Designing a minibinder against a bacterial amidotransferase subunit

The target is bacterial L-asparaginase/Glu-tRNA(Gln) amidotransferase subunit D, or possibly one domain of it. Its binding site centers on an exposed strand, a neighboring helix and the loop between them, where hydrophobic side chains lie among charged ones.

Target sequence: MHRVHLITTGGTIEKRYVEQDGSMENTVPQIRRCLSMLRLPDTAITVEELMNIDSLVMTNDHRKLIAERVLAQATEGTPVLVTHGTDTVVETGKVVAETLAQHSAAATVPVVFTGAMTPFGIEGSDALQNLTEALLATRMLPGGVYLAFHGQVFPIANVRKDRENSRFLRID

The starting binder has 83 residues: GERARRRASTFLWTERDGRYILKERALILDLEWDPDRDEWVATGVRVYEYEYEGGRDPFDEREVPYDEDELEESLALYNRRRR

Folding the sequences together gives this model.
């Protein structure tokens, strides 16, 4: 049984687009819809809805809370996937990496961040792609903190957001 | 006091008659901060089970009895990160 702990923090990957007028009542959160599109035999995912915050207004205390929750799971040997807004995901990932570096028990566990540029349910959305690739990455990567995005995997220390072209770039 | 609601869910896939079904067990906690104990305490607990297929809304939803050990574990985990 492959086990993954998924922490949700907000961002476009978790948004639901309201196409028509009228309010949305109790709807299935987008992560559940994304997961129901997948076929993951012999897999168990625990989901922790930690916060729902625009990453541009996220504080350092929010990032530290995310890091504390990641550490708690990583020290038990569970791979962690974090959904996060793309604008400051690298900042949060670095806080997590700093936190995990202080605890050798977490060194063997991959922690994978991802997000989306377009909400699930809109034609051409990258939400399902990024979630799928990030989930696969949790099975294949050695211990460390990574961003999985648009068919690429970056160590968190070696990536930045290229806002002009709406993408992430590897840096040294 | 200060109030919160926590949803802690476990997902797994099962195959039924050639179809892949996503199953969710969702533990819903209503929480209140107890300043005297310096911790969150549960004021309400519910467990729901859901089934999903193909990106649609759940096609089976039911409330089931909660497990005391499951409640204790989830509450302890929530309080551990809050201190």
């Amino acid at each position: 049984m492959h086990r993954v702990h998924l922490i949700t923090t907000g961002g476009t990957i978790e948004k639901r687009y309201v196409e028509q007028d009228g309010s949305m009542e109790n709807t299935v959160p987008q992560i559940r819809r994304c997961l129901s599109m997948l076929r993951l035999p012999d897999t168990a995912i625990t989901v922790e809805e930690l916060m729902n915050i625009d990453s541009l207004v996220m504080t350092n205390d929010h990032r530290k809370l995310i890091a504390e929750r990641v550490l708690a799971q990583a020290t038990e040997g569970t791979p962690v996937l974090v959904t996060h807004g793309t604008d400051t995901v690298v900042e949060t990932g670095k806080v997590v990496a700093e936190t995990l570096a202080q605890h050798s028990a977490a060194a063997t566990v991959p922690v994978v961040f991802t997000g989306a540029m377009t909400p699930f349910g809109i034609e051409g959305s990258d939400a399902l792609q990024n979630l799928t690739e990030a989930l696969l990455a949790t099975r294949m990567l050695p211990g460390g903190v990574y961003l999985a995005f648009h068919g690429q995997v970056f160590p968190i220390a070696n990536v930045r957001k290229d806002r002009e072209n709406s993408r992430f770039l590897r840096i040294d | 006091g200060e109030r919160a609601r926590r949803r802690a869910s476990t997902f797994l896939w099962t195959e039924r008659d050639g179809r892949y079904i996503l199953k969710e067990r969702a533990l819903i906690l209503d929480l209140e901060w107890d300043p005297d104990r310096d911790e969150w305490v549960a004021t309400g607990v519910r467990v729901y089970e859901y089934e999903y297929e193909g990106g649609r809304d759940p096609f089976d939803e039911r409330e089931v009895p909660y497990d005391e050990d499951e409640l204790e574990e989830s509450l302890a985990l929530y309080n551990r990160r809050r201190r």

All structures here are modeled, and all effects on binding are estimates untested by experiment. Each design is made from, and compared with, the best one so far, called the parent.

Q: Binder Arg7 and Glu24, on the first and second strands, both touch target Arg32, Glu24 through a salt bridge. Loop residue Pro58 has no steady contact. What do p.Arg7Thr, p.Glu24Gly and p.Pro58Ile do?

A: Together they are predicted to be deleterious. Thr7 hydrogen-bonds to target Glu49, but this probably cannot repay the lost salt bridge.

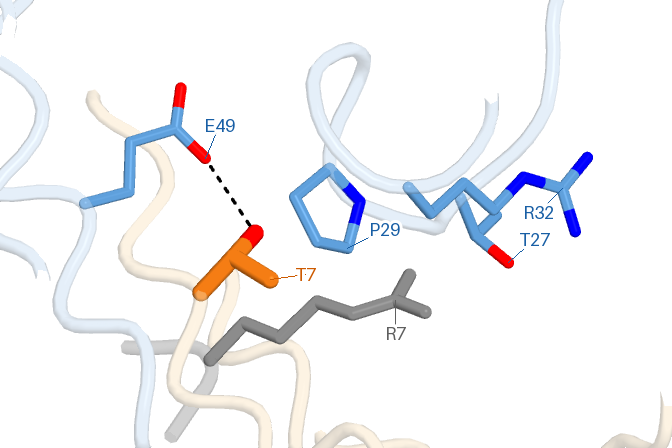
The p.Arg7Thr site, with the old side chain gray, the new one orange, and target residues including Arg32 and Glu49 blue. Here and below, any dashes link polar atoms that lie close in one sampled model; the description keeps to bonds found in a majority of the models.

Q: Trp13, on the binder's first strand, nestles against target Leu35, Leu38, Leu40 and Ile45, hydrogen-bonding to the backbone of the first two. How does p.Trp13Leu fare?

A: It is predicted to be severely damaging. The binder shifts, and Leu13 rests only on target Leu40 while pairing with the Ile45 backbone. Leucine likely lacks the necessary bulk, and it has no ring NH to donate.

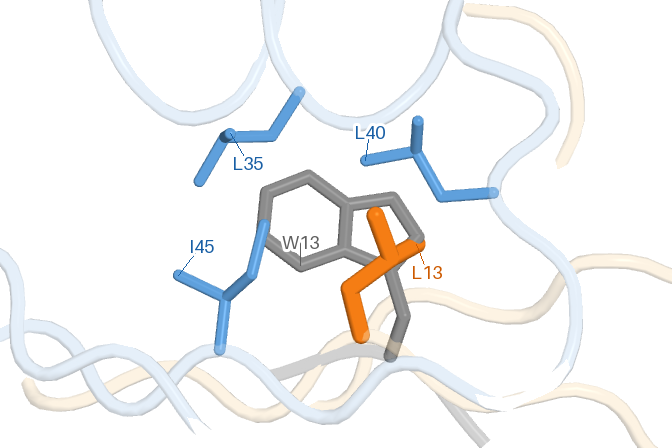
Target Leu35, Leu40 and Ile45 around p.Trp13Leu, with the parent overlaid on the new pose.

Q: Binder Ser9 and Phe11 pair with the target strand at Val47 and Ile45, and Phe11 covers target Arg32, Leu35 and Val47. Second-strand Tyr20 lies against target Arg39 and Pro41. What follows from p.Ser9Glu, p.Phe11Asp and p.Tyr20Phe?

A: The set is predicted to be damaging. Phe20 keeps its partners, but both pairings disappear, plausibly because aspartate suits the hydrophobic patch poorly.

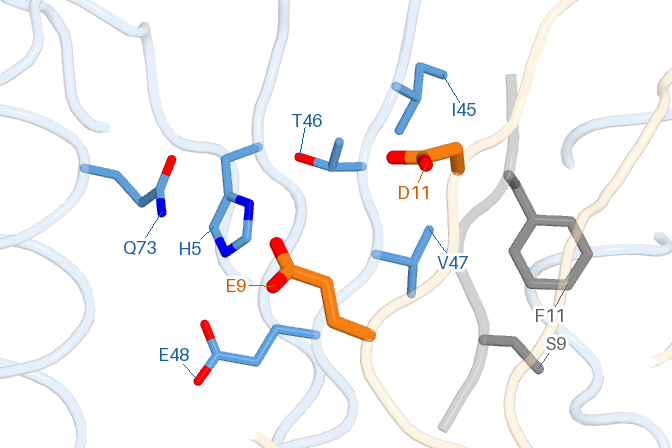
Mutations p.Ser9Glu and p.Phe11Asp near target Ile45 to Glu48, with the parent overlaid on the new pose.

Q: Binder Tyr52, on the third strand, touches target Arg32 and Ser36, while loop residue Gly55 hydrogen-bonds to target Arg33 and Ser36. What if p.Tyr52Asp and p.Gly55Asp accompany p.Phe11Tyr and p.Tyr20Pro?

A: This design is predicted to be strongly deleterious. Tyr11 and Pro20 retain the old contacts, but neither aspartate engages the target and the binder moves. A weaker hold on the target helix may be responsible.

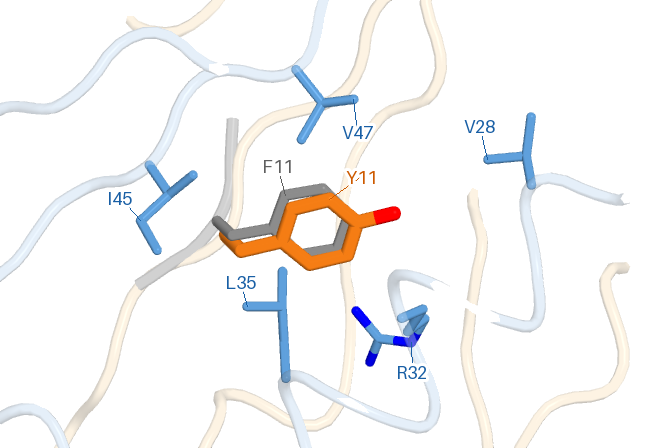
Mutation p.Phe11Tyr beside target Arg32, Leu35, Ile45 and Val47.

Q: What about p.Tyr20Phe with p.Gly55Glu, at the positions facing target Arg39 and Pro41, and Arg33 and Ser36, respectively?

A: The pair is predicted to be neutral, so the starting design remains the parent. Phe20 still touches target Arg39. Glu55 keeps the bond to target Ser36 and reaches Phe120, perhaps offsetting the contacts lost.

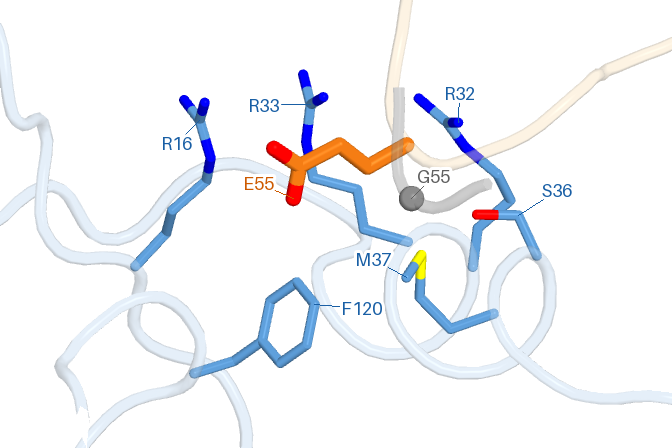
Target Arg33, Ser36 and Phe120 around p.Gly55Glu.

Q: How does p.Phe11Met fare alone, replacing the ring that covers target Arg32, Leu35 and Val47?

A: It is predicted to be beneficial and is carried forward. Met11 preserves the strand pairing and touches target Arg32 and Val47. Its flexible hydrophobic chain may help its neighbors settle, as binder Trp13 and Leu22 both gain contacts.

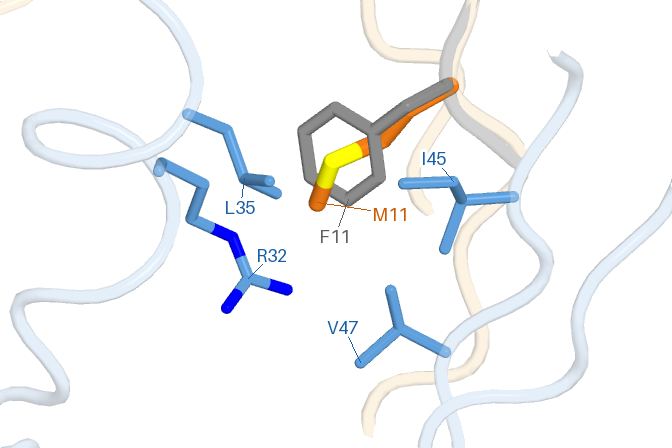
Mutation p.Phe11Met among target Arg32, Leu35, Ile45 and Val47.

Q: Binder Ser9 hydrogen-bonds to target Arg32, loop residue Asp57 forms salt bridges with target Arg16 and Arg33, and Arg81, in the binder's tail, touches target Arg69. What do p.Ser9Tyr, p.Asp57Glu and p.Arg81Lys do?

A: They are predicted to be deleterious. Tyr9 spreads across target Arg32, Val47 and Glu49, and Lys81 meets target Leu50. Glu57, however, keeps neither salt bridge, which suggests that geometry matters as well as charge.

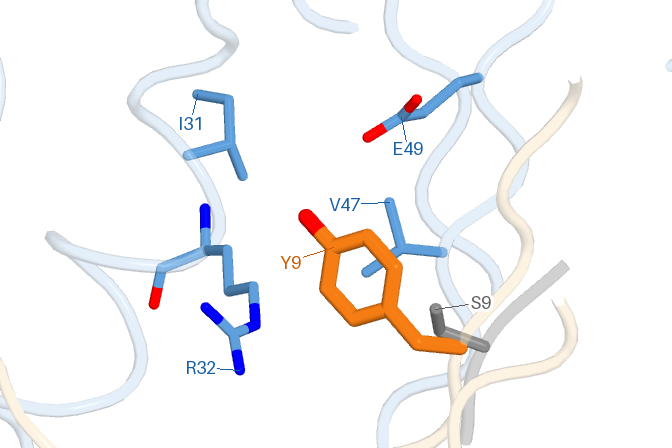
Target Arg32, Val47 and Glu49 around p.Ser9Tyr.

Q: What happens with p.Trp13Ile, where the tryptophan sits among target Leu35, Leu38, Leu40, Thr43 and Ile45?

A: The mutation is predicted to be damaging. Ile13 reaches only target Leu40. As with leucine, hydrophobicity apparently cannot replace a broad, hydrogen-bonding ring.

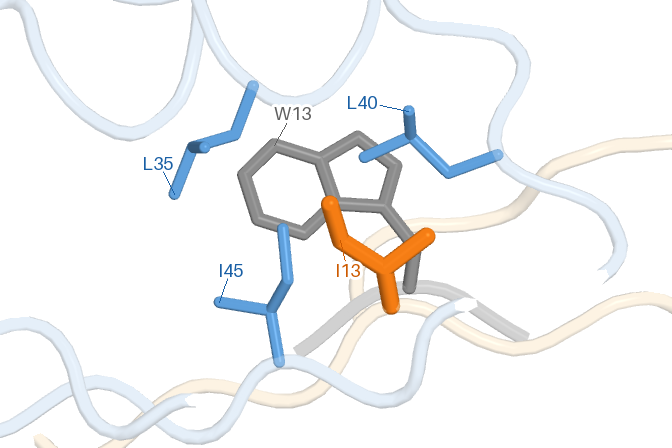
Mutation p.Trp13Ile near target Leu35, Leu40 and Ile45, with the parent overlaid on the new pose.

Q: On the binder's second strand, Leu22 touches target Arg32, Leu35 and Ser36, and Glu24 pairs with that arginine. Fourth-strand Asp60 has no steady partner. How do p.Leu22Ile, p.Glu24Ser and p.Asp60Arg fare?

A: Their combined effect is predicted to be severely damaging. Ile22 retains only target Ser36, and Ser24 merely grazes target Arg32. Losing both packing and charge pairing there is the likely cost.

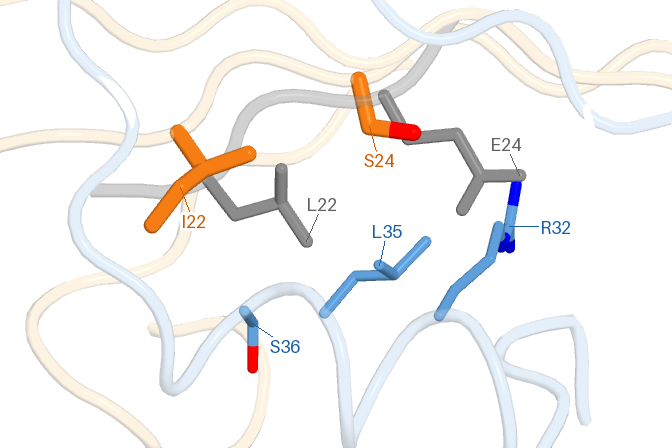
Mutations p.Leu22Ile and p.Glu24Ser opposite target Arg32, Leu35 and Ser36.

Q: Binder Ser9 and Met11 both contact target Arg32 and Val47, while Tyr20 meets target Arg39 and Pro41. What comes of p.Ser9Asp, p.Met11Val and p.Tyr20Trp?

A: They are predicted to be tolerated, without gain, and the parent stays. Strand pairing survives, Val11 leans on target Ile45, and Trp20 keeps the loop contacts. Asp9 forms a salt bridge with target Arg32 but approaches Glu49, so attraction and repulsion may cancel.

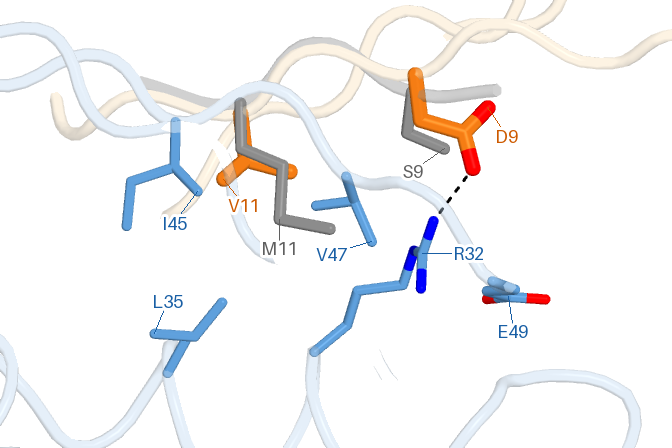
Target Arg32, Ile45 and Glu49 beside p.Met11Val and p.Ser9Asp.

Q: Binder Arg7 forms a salt bridge with target Glu49, Tyr20 and Leu22 cover the target's loop and helix, and Arg81 touches target Arg69. What about p.Arg7Glu, p.Tyr20Glu, p.Leu22Phe and p.Arg81His?

A: This combination is predicted to be strongly deleterious. No reliable binding arrangement emerges, so contacts cannot explain the result.

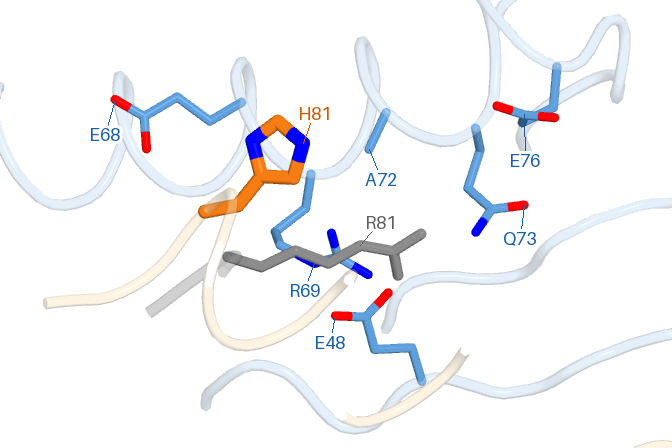
Mutation p.Arg81His with target Glu68, Arg69 and Ala72.

Q: On the binder's first strand, Arg6 has no steady partner and Thr10 grazes target Ile45 and Thr46. What if p.Arg6Phe and p.Thr10Ser join p.Tyr20Trp, opposite target Arg39 and Pro41?

A: The trio is predicted to be advantageous, giving a new parent. Ser10 and Trp20 behave much like their predecessors, while Phe6 lies against target Glu48. That added surface may help, though no mutation is isolated.

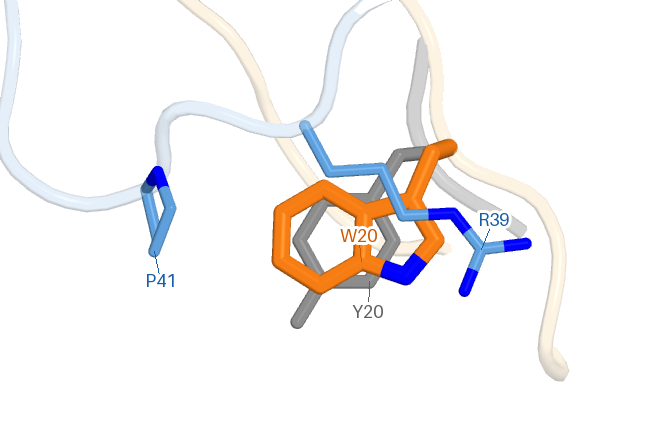
Mutation p.Tyr20Trp beside target Arg39 and Pro41.

Q: Binder Arg7 pairs with target Glu49, while binder Ser9 and Glu24 hold target Arg32. What do p.Arg7Tyr, p.Ser9Thr and p.Glu24Ser do?

A: They are predicted to be highly damaging. Thr9 keeps serine's hydrogen bonds, but Tyr7 and Ser24 scarcely reach the target. The missing salt bridges probably account for the decline.

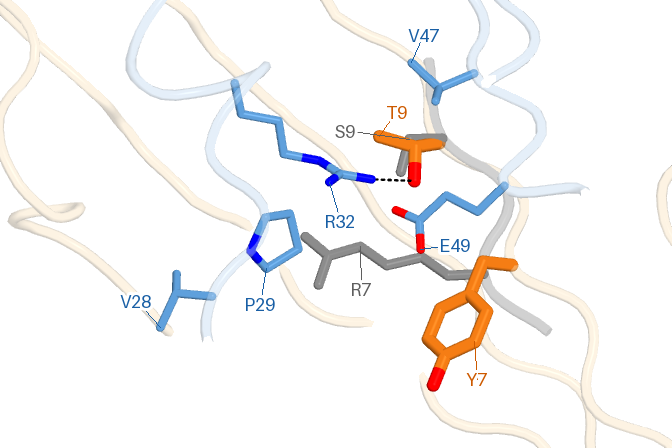
Target Arg32, Val47 and Glu49 around p.Ser9Thr and p.Arg7Tyr.

Q: Binder Ala8, on the first strand, brushes target Val47, and second-strand Leu27 makes no lasting contact. How do p.Ala8Ile and p.Leu27Thr fare?

A: The pair is predicted to be beneficial, and both are kept. Ile8 rests on target Thr46 and Glu48, while Thr27 stays unengaged. A larger side chain that favors strands may reinforce this edge, although Thr27 could contribute indirectly.

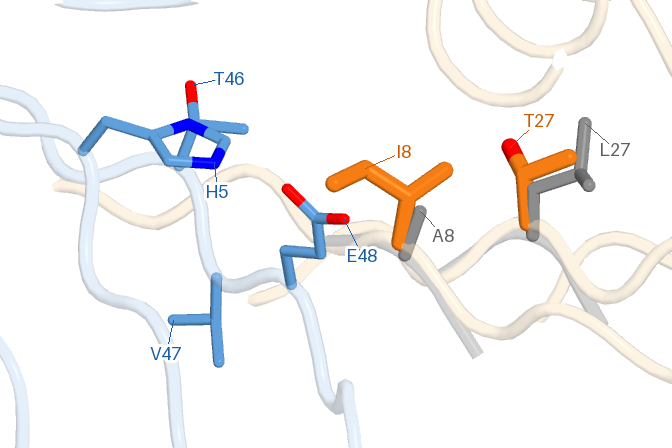
Mutations p.Ala8Ile and p.Leu27Thr with target Thr46, Val47 and Glu48.

Q: The backbone of binder Gly55 hydrogen-bonds to target Ser36. What does p.Gly55Ala do?

A: It is predicted to be deleterious. Ala55 bonds to target Arg33 instead and touches Met37 and Phe120, while binder Gly54 alters its bond to target Ser36. The cause is unclear, since glutamate here is tolerated alongside p.Tyr20Phe.

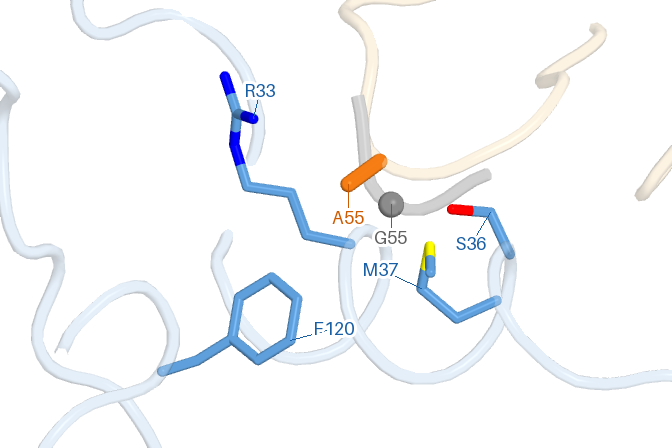
Target Arg33, Ser36, Met37 and Phe120 around p.Gly55Ala.

Q: In the binder's helix, Leu77 and Arg80 bond through their backbones to target Arg69, and Arg80 touches target Ala72. Binder Glu61 and Ser74 lack steady contacts. What follows from p.Glu61Thr, p.Ser74Ala, p.Leu77Asn and p.Arg80His?

A: The set is predicted to be advantageous and is retained. Asn77 hydrogen-bonds to target Glu48, and His80 meets target Glu68 and bonds to Arg69. These polar groups may suit the charged surface better, though individual contributions are unresolved.

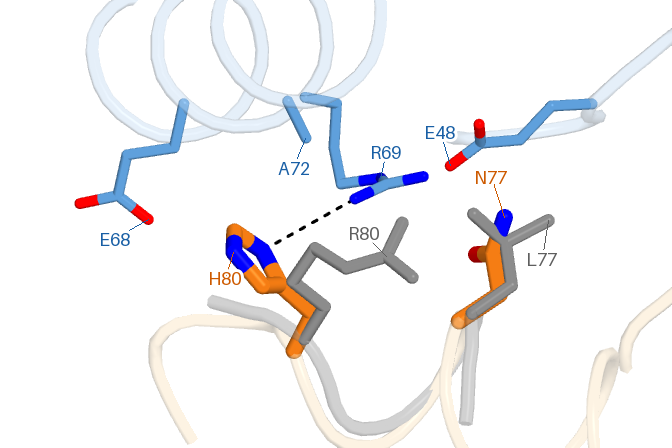
Mutations p.Arg80His and p.Leu77Asn near target Glu48, Glu68 and Arg69, with the parent overlaid on the new pose.

This last design is the best overall, with a confidently modeled interface and a large predicted gain over the start. It carries p.Arg6Phe, p.Ala8Ile, p.Thr10Ser, p.Phe11Met, p.Tyr20Trp, p.Leu27Thr, p.Glu61Thr, p.Ser74Ala, p.Leu77Asn and p.Arg80His.

Final sequence: GERARFRISSMLWTERDGRWILKERATILDLEWDPDRDEWVATGVRVYEYEYEGGRDPFDTREVPYDEDELEEALANYNHRRR

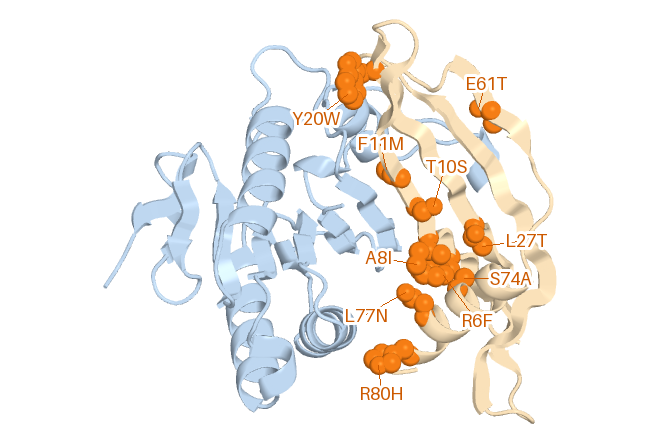
The final complex, with the target pale blue, the binder pale orange and the mutated side chains as orange spheres.

The predictions favor a binder strand paired along target Ile45 to Glu49, with tryptophan at binder position 13 and a hydrophobic residue at 11, where methionine outperforms phenylalanine. These two preferences rest on single mutations. Evidence from combinations favors binder Ser9, Glu24 and Tyr52 around target Arg32, Leu22 against the target helix, an aromatic residue at 20, and salt bridges from binder Arg7 and Asp57. Larger hydrophobic residues at binder positions 6 and 8, and polar ones at 77 and 80, accompany further gains.

The predictions disfavor smaller aliphatic residues at binder position 13, alanine at 55, and combinations that put aspartate at 11 or 52 or take Glu24 away from target Arg32.